Researcher: The target is a pyridoxamine 5'-phosphate oxidase N-terminal domain-containing protein: MIDFSKFLKENLNGIFTTVENGKPKSRAFQFLFSDGKKVYFCTENNKAVYKQIKENPNVSFCTHKTDFSYVLSISGKATFVNDINLKTRALNEYPMLKEIFKTSDNPVFELFYVDVEEVDTFDFVNGSKKEKI

The starting minibinder is: LKPIDFADAEEVNARAMRELEEAGKPVTAETVRREAYRYEPDYEDAAEFRFKVLFLLEIFFYQ

Modelled complex:
Amino acid sequence: MIDFSKFLKENLNGIFTTVENGKPKSRAFQFLFSDGKKVYFCTENNKAVYKQIKENPNVSFCTHKTDFSYVLSISGKATFVNDINLKTRALNEYPMLKEIFKTSDNPVFELFYVDVEEVDTFDFVNGSKKEKI
Amino acid sequence: LKPIDFADAEEVNARAMRELEEAGKPVTAETVRREAYRYEPDYEDAAEFRFKVLFLLEIFFYQ
Repeated sequence: MIDFSKFLKENLNGIFTTVENGKPKSRAFQFLFSDGKKVYFCTENNKAVYKQIKENPNVSFCTHKTDFSYVLSISGKATFVNDINLKTRALNEYPMLKEIFKTSDNPVFELFYVDVEEVDTFDFVNGSKKEKI
Repeated sequence: LKPIDFADAEEVNARAMRELEEAGKPVTAETVRREAYRYEPDYEDAAEFRFKVLFLLEIFFYQ
């Protein structure tokens, strides 16, 4: 089993893909943390990403090592969660989030997780691999 | 030789945001970028540092 949680912790920043009217939309995103099954991210409820996830929860996140020697993506369904303790953790662990939101109960601050259904990897030794969870 | 990681760039961006706010100046992607670039390391690849600063600003200011 691929340890995607460790890889995401070491490679926080990547490209997050959502669906809008049956078409893919992508933008830069940052992984927050994982419990080994759920992978957490955040957004603001006035952003296109929020509306897109609300309408279609199918998402993916792709990241890679700095030199592209290993590429990993996760795919699954996103669920928004109103958990003040996890929002507080996010602000404590991510200084830019603290400056943006100030407090964990900021009404525009939306935390969500991805229930990982599939992990895709690529490296030059093993090529492309797919793992359903 | 250690590459600049995103955690270093995030802390620099957060510091820039606090300093701008304390000075009563606008906090935008442009102003944060300009302040954050003042902290680039002497011995590191400046291009890698600048990229990571910008990538984080894109994540949080342009979604």

Modeller: Every structure and outcome here is computed, and none is measured in an experiment.

Researcher: What does Gln63Asn do at the binder's C-terminus?

Modeller: Predicted affinity increases. Glutamine lies against target Phe29 and Lys47 and hydrogen-bonds to Thr43. The shorter asparagine meets target Arg27 and Phe29 and bonds to the Ala28 backbone, while the backbone of binder Phe61 gains a bond to target Lys47. The shorter amide seems to suit this strand surface, and this variant becomes the parent.

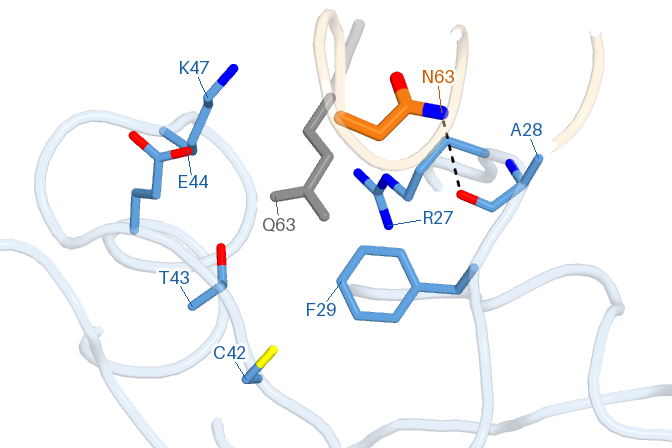
Gln63Asn near target Arg27, Ala28, Phe29, Thr43 and Lys47, with the old side chain gray, the new one orange and target residues blue. Here and below, any dashes link polar atoms that lie close in one sampled model; a bond that most other predictions lack is treated as absent in the text.

Researcher: What about Glu11Met, Phe55Ser and Asn63Ile together?

Modeller: That variant is a poorer predicted binder. Met11 still touches target Pro95, but the small Ser55 in helix 3 gives up the ring's contacts with target Asn13 and Ala28. Isoleucine's side chain cannot hydrogen-bond to Ala28, and the bond to target Lys47 also disappears. Any of these losses could contribute.

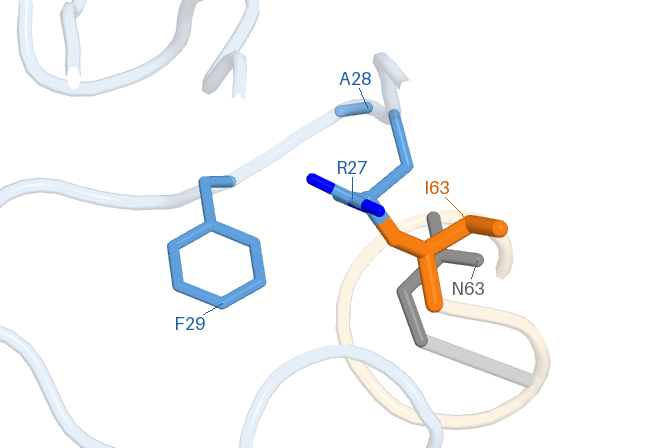
Asn63Ile beside target Arg27, Ala28 and Phe29.

Researcher: How do Glu10Phe, Ala14Leu and Phe61Trp fare?

Modeller: They are strongly disfavored by the calculation. In the parent's helix 1, Glu10 and Ala14 sit against target Pro95 and Met96, with Glu10 bonding to the Met96 backbone. Phenylalanine cannot make that bond, and the larger side chains may crowd the interface. The variant cannot be placed reliably on the target, so its new contacts are unknown.

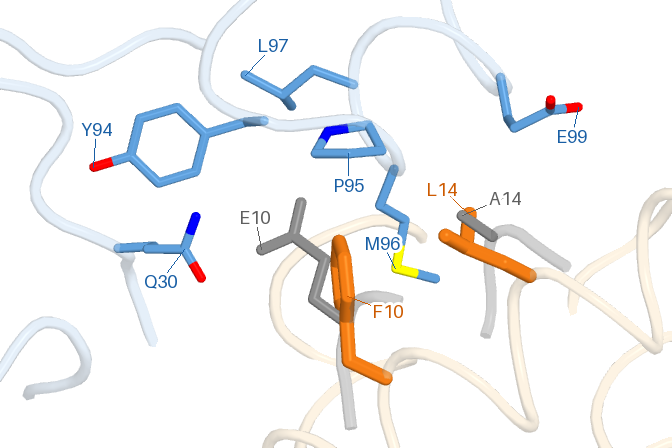
Glu10Phe and Ala14Leu near target Tyr94, Pro95 and Met96.

Researcher: And Asn63Leu on its own?

Modeller: The predicted effect is negative. Leucine touches target Arg27 and Ala28, but the hydrogen bond to Ala28 goes, as does binder Phe61's bond to target Lys47. Since leucine and asparagine are similar in size, the polar amide is probably what suits this parent.

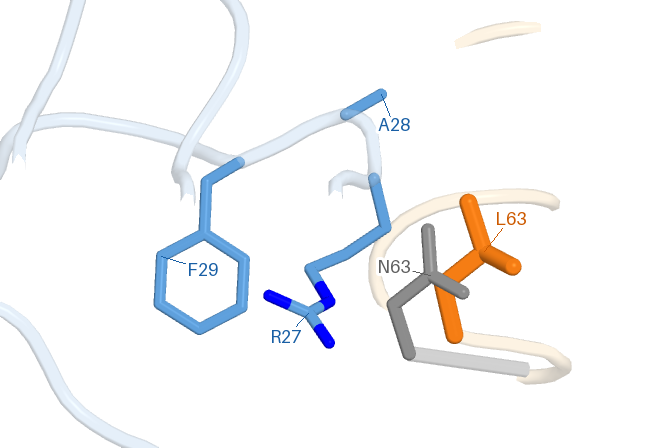
Asn63Leu with target Arg27, Ala28 and Phe29.

Researcher: What happens with Glu10Asp, Met17Lys and Ile59Val?

Modeller: Predicted affinity decreases. Asp10 keeps the bond to target Met96 but no longer reaches Tyr94 or Pro95. Lys17 bonds to the target's Glu99 backbone, yet leaves Met96 and Ile100 and brings positive charge near Lys102. Val59 loses target Gln30. Thinner packing is a plausible cause, though no single edit can be blamed.

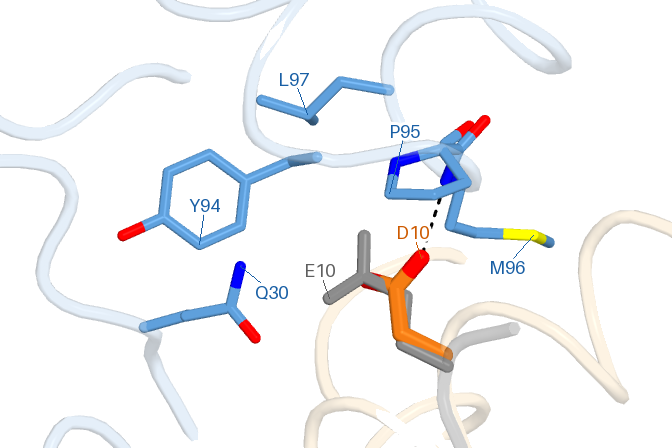
Glu10Asp beside target Tyr94, Pro95 and Met96.

Researcher: What comes of Glu11Ala, Leu56Gln and Leu57Ala?

Modeller: They are expected to hurt greatly. The parent's Glu11 rests on target Pro95, and Leu56 on target Met96, which Leu57 only grazes. No dependable arrangement emerges for the variant. A polar glutamine may cover Met96 poorly, and removing both leucines might also unsettle helix 3 within the binder's fold.

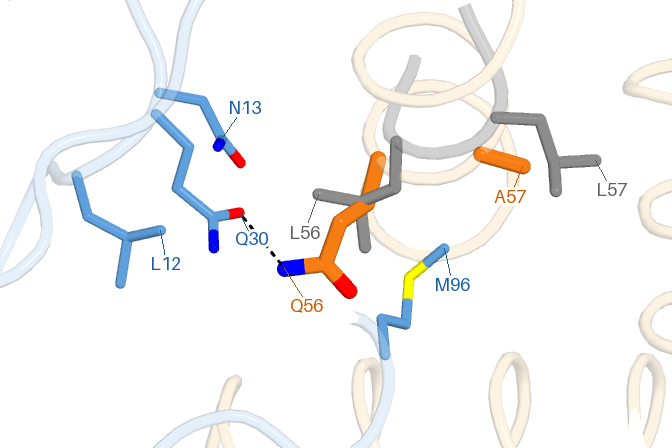
Leu56Gln and Leu57Ala with target Leu12, Asn13, Gln30 and Met96.

Researcher: How about Phe55Thr, Phe60His and Tyr62Gly?

Modeller: This is a far better predicted binder, and it becomes the parent. Thr55 keeps contact with target Asn13, which binder Ile59 now reaches too. His60 stays against target Met96, Leu97 and Ile100, though it loses Gln30. Where Tyr62 only brushes target Lys47, Gly62 bonds to it through the backbone, replacing the bond from binder Phe61. Glycine's flexibility may let the tail settle, and histidine may suit a partly polar site, but the gain belongs to the edits as a group.

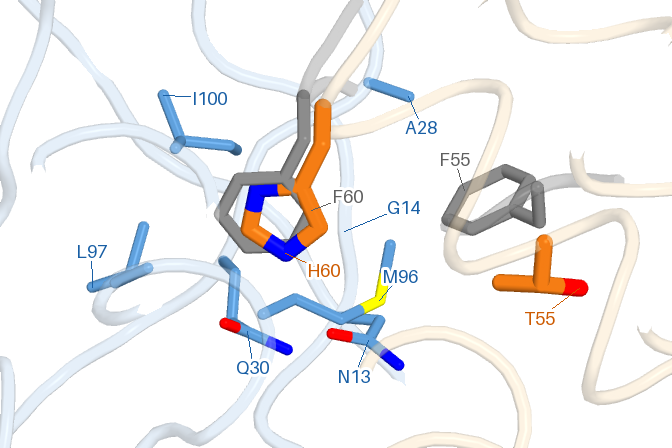
Phe60His and Phe55Thr among target Asn13, Ala28, Gln30, Met96, Leu97 and Ile100.

Researcher: What does Leu1Met do?

Modeller: Predicted affinity is about unchanged, so the parent stays. The N-terminal leucine touches target Thr66 and Asp67, whereas methionine finds no lasting partner. That peripheral contact appears to matter little.

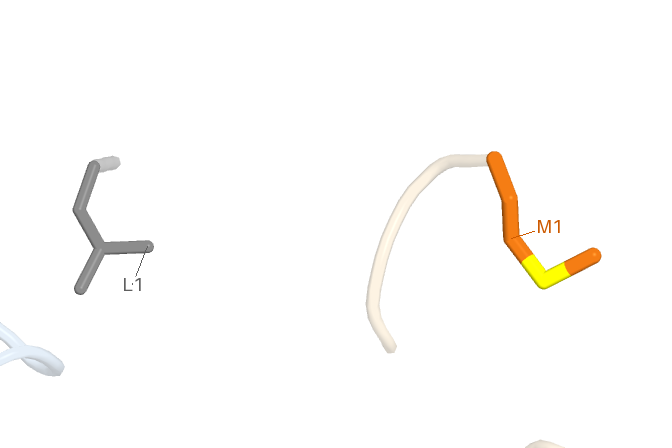
Leu1Met, with the old binder laid onto the new pose and no target residue close enough to draw.

Researcher: And Met17Tyr, in helix 1?

Modeller: The predicted effect is strongly negative. Tyrosine meets the same target residues as methionine, namely Met96, Glu99 and Ile100, but binder Leu56 loses its contact with Met96. The rigid ring may fit less well than a flexible chain, although the contacts hardly explain so large a drop.

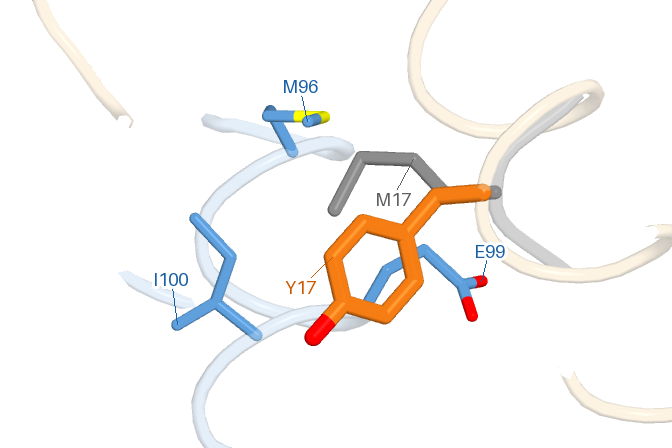
Met17Tyr against target Met96, Glu99 and Ile100.

Researcher: What about Met17Lys alone?

Modeller: Predicted affinity decreases sharply. Lysine keeps methionine's neighbors and adds a hydrogen bond to the target's Glu99 backbone, but its charge lies near target Lys102. Binder Glu10, Asn13 and Leu56 all stop packing against target Met96. Taken with tyrosine, this suggests that position 17 needs a side chain that is both nonpolar and slender.

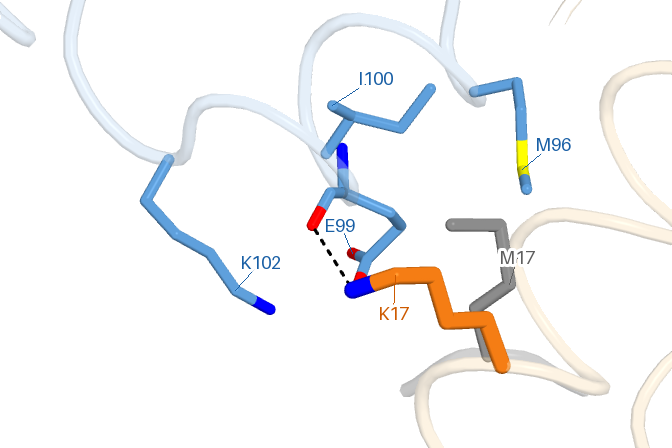
Met17Lys near target Met96, Glu99, Ile100 and Lys102.

Researcher: How do Pro3His, Asn13Val and Thr55Leu compare with the parent?

Modeller: They give a much poorer predicted binder. His3 loses proline's contact with target Glu10. Binder Val13 still meets target Met96, while Leu55 only skims target Asn13 and Ala28, where threonine rests against Asn13. A new bond from binder Glu10 to target Gln30 evidently does not compensate. The cause could be the lost contacts or valine's poor fit to a helix.

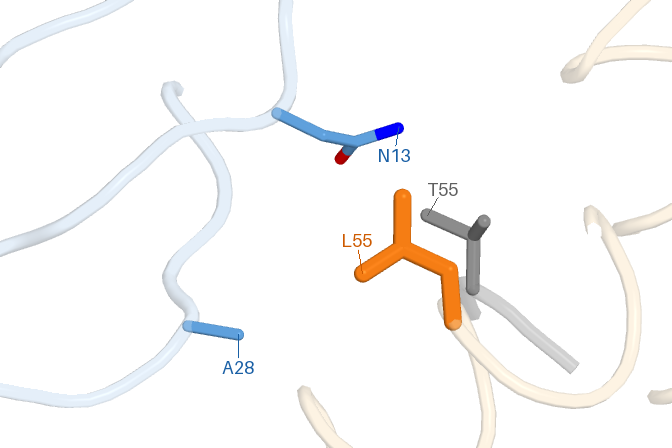
Thr55Leu beside target Asn13 and Ala28.

Researcher: What is the effect of Asp5Thr?

Modeller: It is favored by the calculation, and this variant becomes the parent. Neither residue at this loop position keeps a contact with the target, but binder Glu10 gains a hydrogen bond to target Gln30. The effect may be indirect, through the start of helix 1. That bond also appears in the previous variant, so it is no guarantee of improvement.

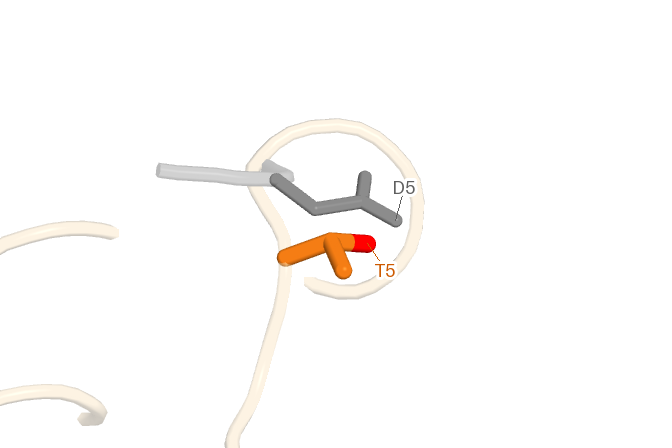
Asp5Thr, with no target residue near enough to be drawn.

Researcher: What about Glu11Tyr, Ile59Tyr and His60Phe?

Modeller: Predicted affinity decreases greatly. Tyr11 loses target Pro95, and Tyr59 stays on the target's Ala28 to Gln30 strand but loses target Asn13. Phe60 keeps the nonpolar contacts and the backbone bond to target Lys47, yet lacks the hydrogen bond that His60 makes to Gln30 in this parent. That fits a role for histidine's polar ring without isolating it.

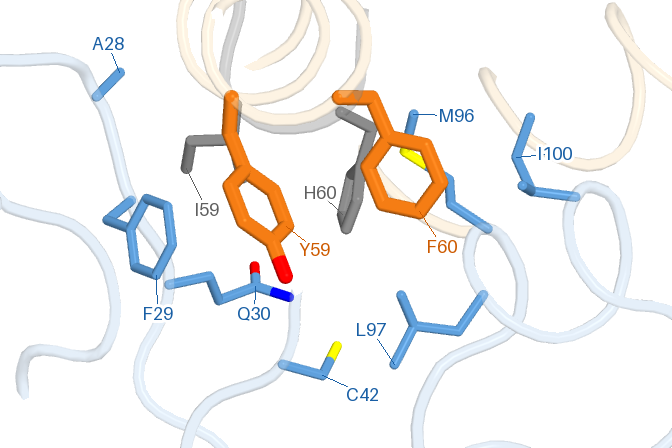
His60Phe and Ile59Tyr among target Ala28, Phe29, Gln30, Met96, Leu97 and Ile100.

Researcher: How does Arg18Gln fare?

Modeller: The predicted effect is neutral, and the parent is kept. Arg18, in helix 1, forms a salt bridge with target Glu99. Glutamine still lies against Glu99 and hydrogen-bonds to it, so the charge pairing seems dispensable.

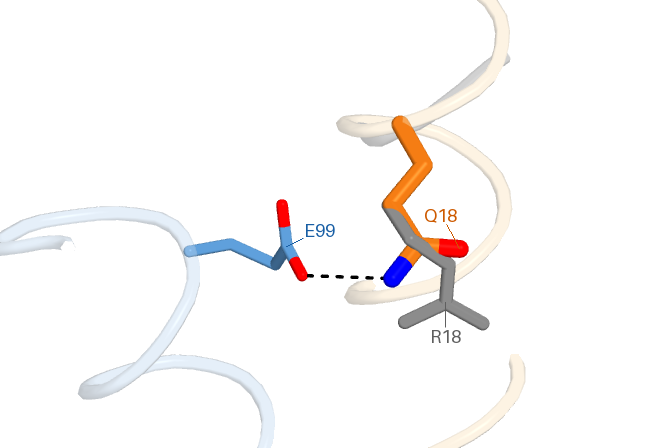
Arg18Gln beside target Glu99.

Researcher: And Glu21Asn?

Modeller: The calculation has no real preference, so Glu21 stays. Further along helix 1, this glutamate forms a salt bridge with target Lys102 but also sits near the like-charged Glu99. Asparagine hardly reaches either, and losing an attraction along with a repulsion may roughly cancel out.

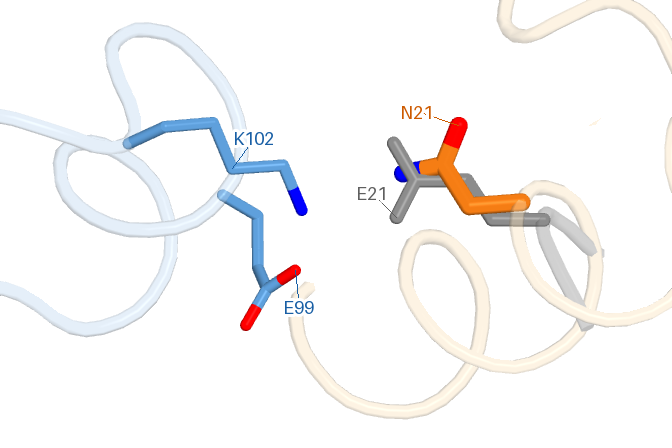
Glu21Asn near target Glu99 and Lys102.

Researcher: What does Arg18Asn do?

Modeller: It is expected neither to help nor to hurt, and it is not carried forward. The short asparagine gives up the salt bridge and scarcely meets target Glu99. Even glutamine's hydrogen bond therefore looks unnecessary, perhaps because water competes for these polar groups.

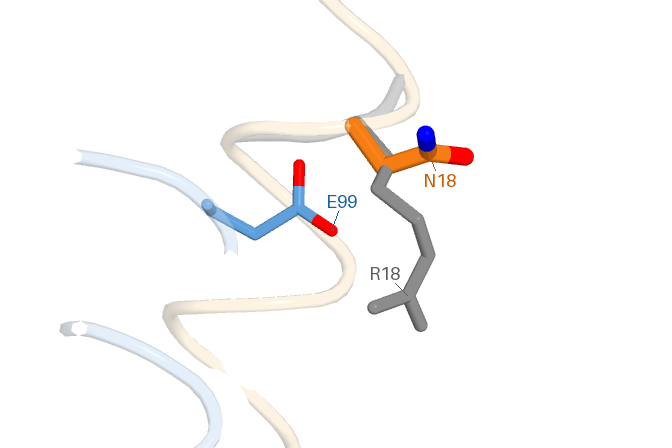
Arg18Asn with target Glu99.

Researcher: What happens with Ala14Gly?

Modeller: This edit is disfavored by the calculation. Alanine's methyl group nestles against target Pro95 and Met96, whereas glycine makes only glancing contact with them and with Glu99. Lost packing and glycine's tendency to loosen a helix could both contribute.

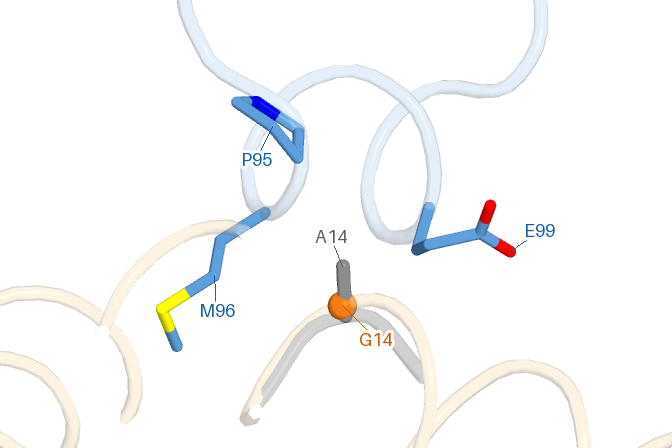
Ala14Gly near target Pro95, Met96 and Glu99.

Researcher: Which design is best overall?

Modeller: It carries Asp5Thr, Phe55Thr, Phe60His, Tyr62Gly and Gln63Asn. It is a far better predicted binder than the start, and its interface is confidently modelled.

Its sequence is: LKPITFADAEEVNARAMRELEEAGKPVTAETVRREAYRYEPDYEDAAEFRFKVLTLLEIHFGN

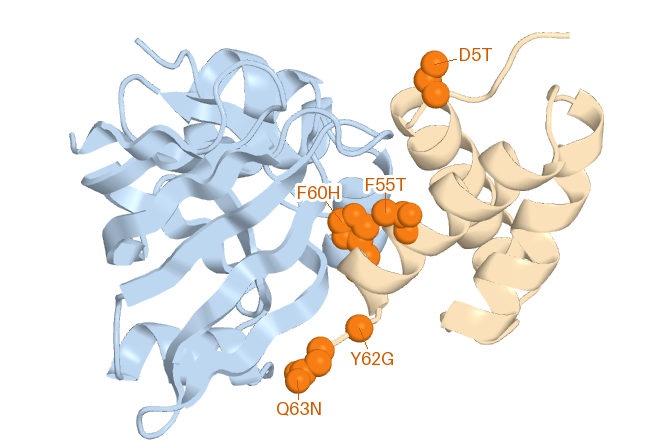
The final complex, with the target pale blue, the binder pale orange and side chains that differ from the start as orange spheres.

Researcher: What does this target want from a binder?

Modeller: The predictions favor close packing around target Met96 and its helical neighbors. In binder helix 1, the clearest preferences are flexible, nonpolar Met17 and small Ala14, while Glu10 bonds to target Gln30 and the Met96 backbone. In helix 3, Leu56 covers Met96, Ile59 lies along the target's Ala28 to Gln30 strand, Thr55 meets target Asn13, and His60 combines packing with a bond to Gln30. Gly62 offers its backbone to target Lys47. Support for Glu10, Gly62 and the helix 3 choices comes only from combined edits.

The calculation also favors Thr5, apparently indirectly, and asparagine over glutamine or leucine at binder position 63, although Asn63 is not among the final design's steady contacts. Binder positions 1, 18 and 21 tolerate the edits tried, even where a salt bridge is lost. The predictions argue against tyrosine or lysine at 17, glycine at 14, and combinations that enlarge or strip the side chains surrounding target Met96.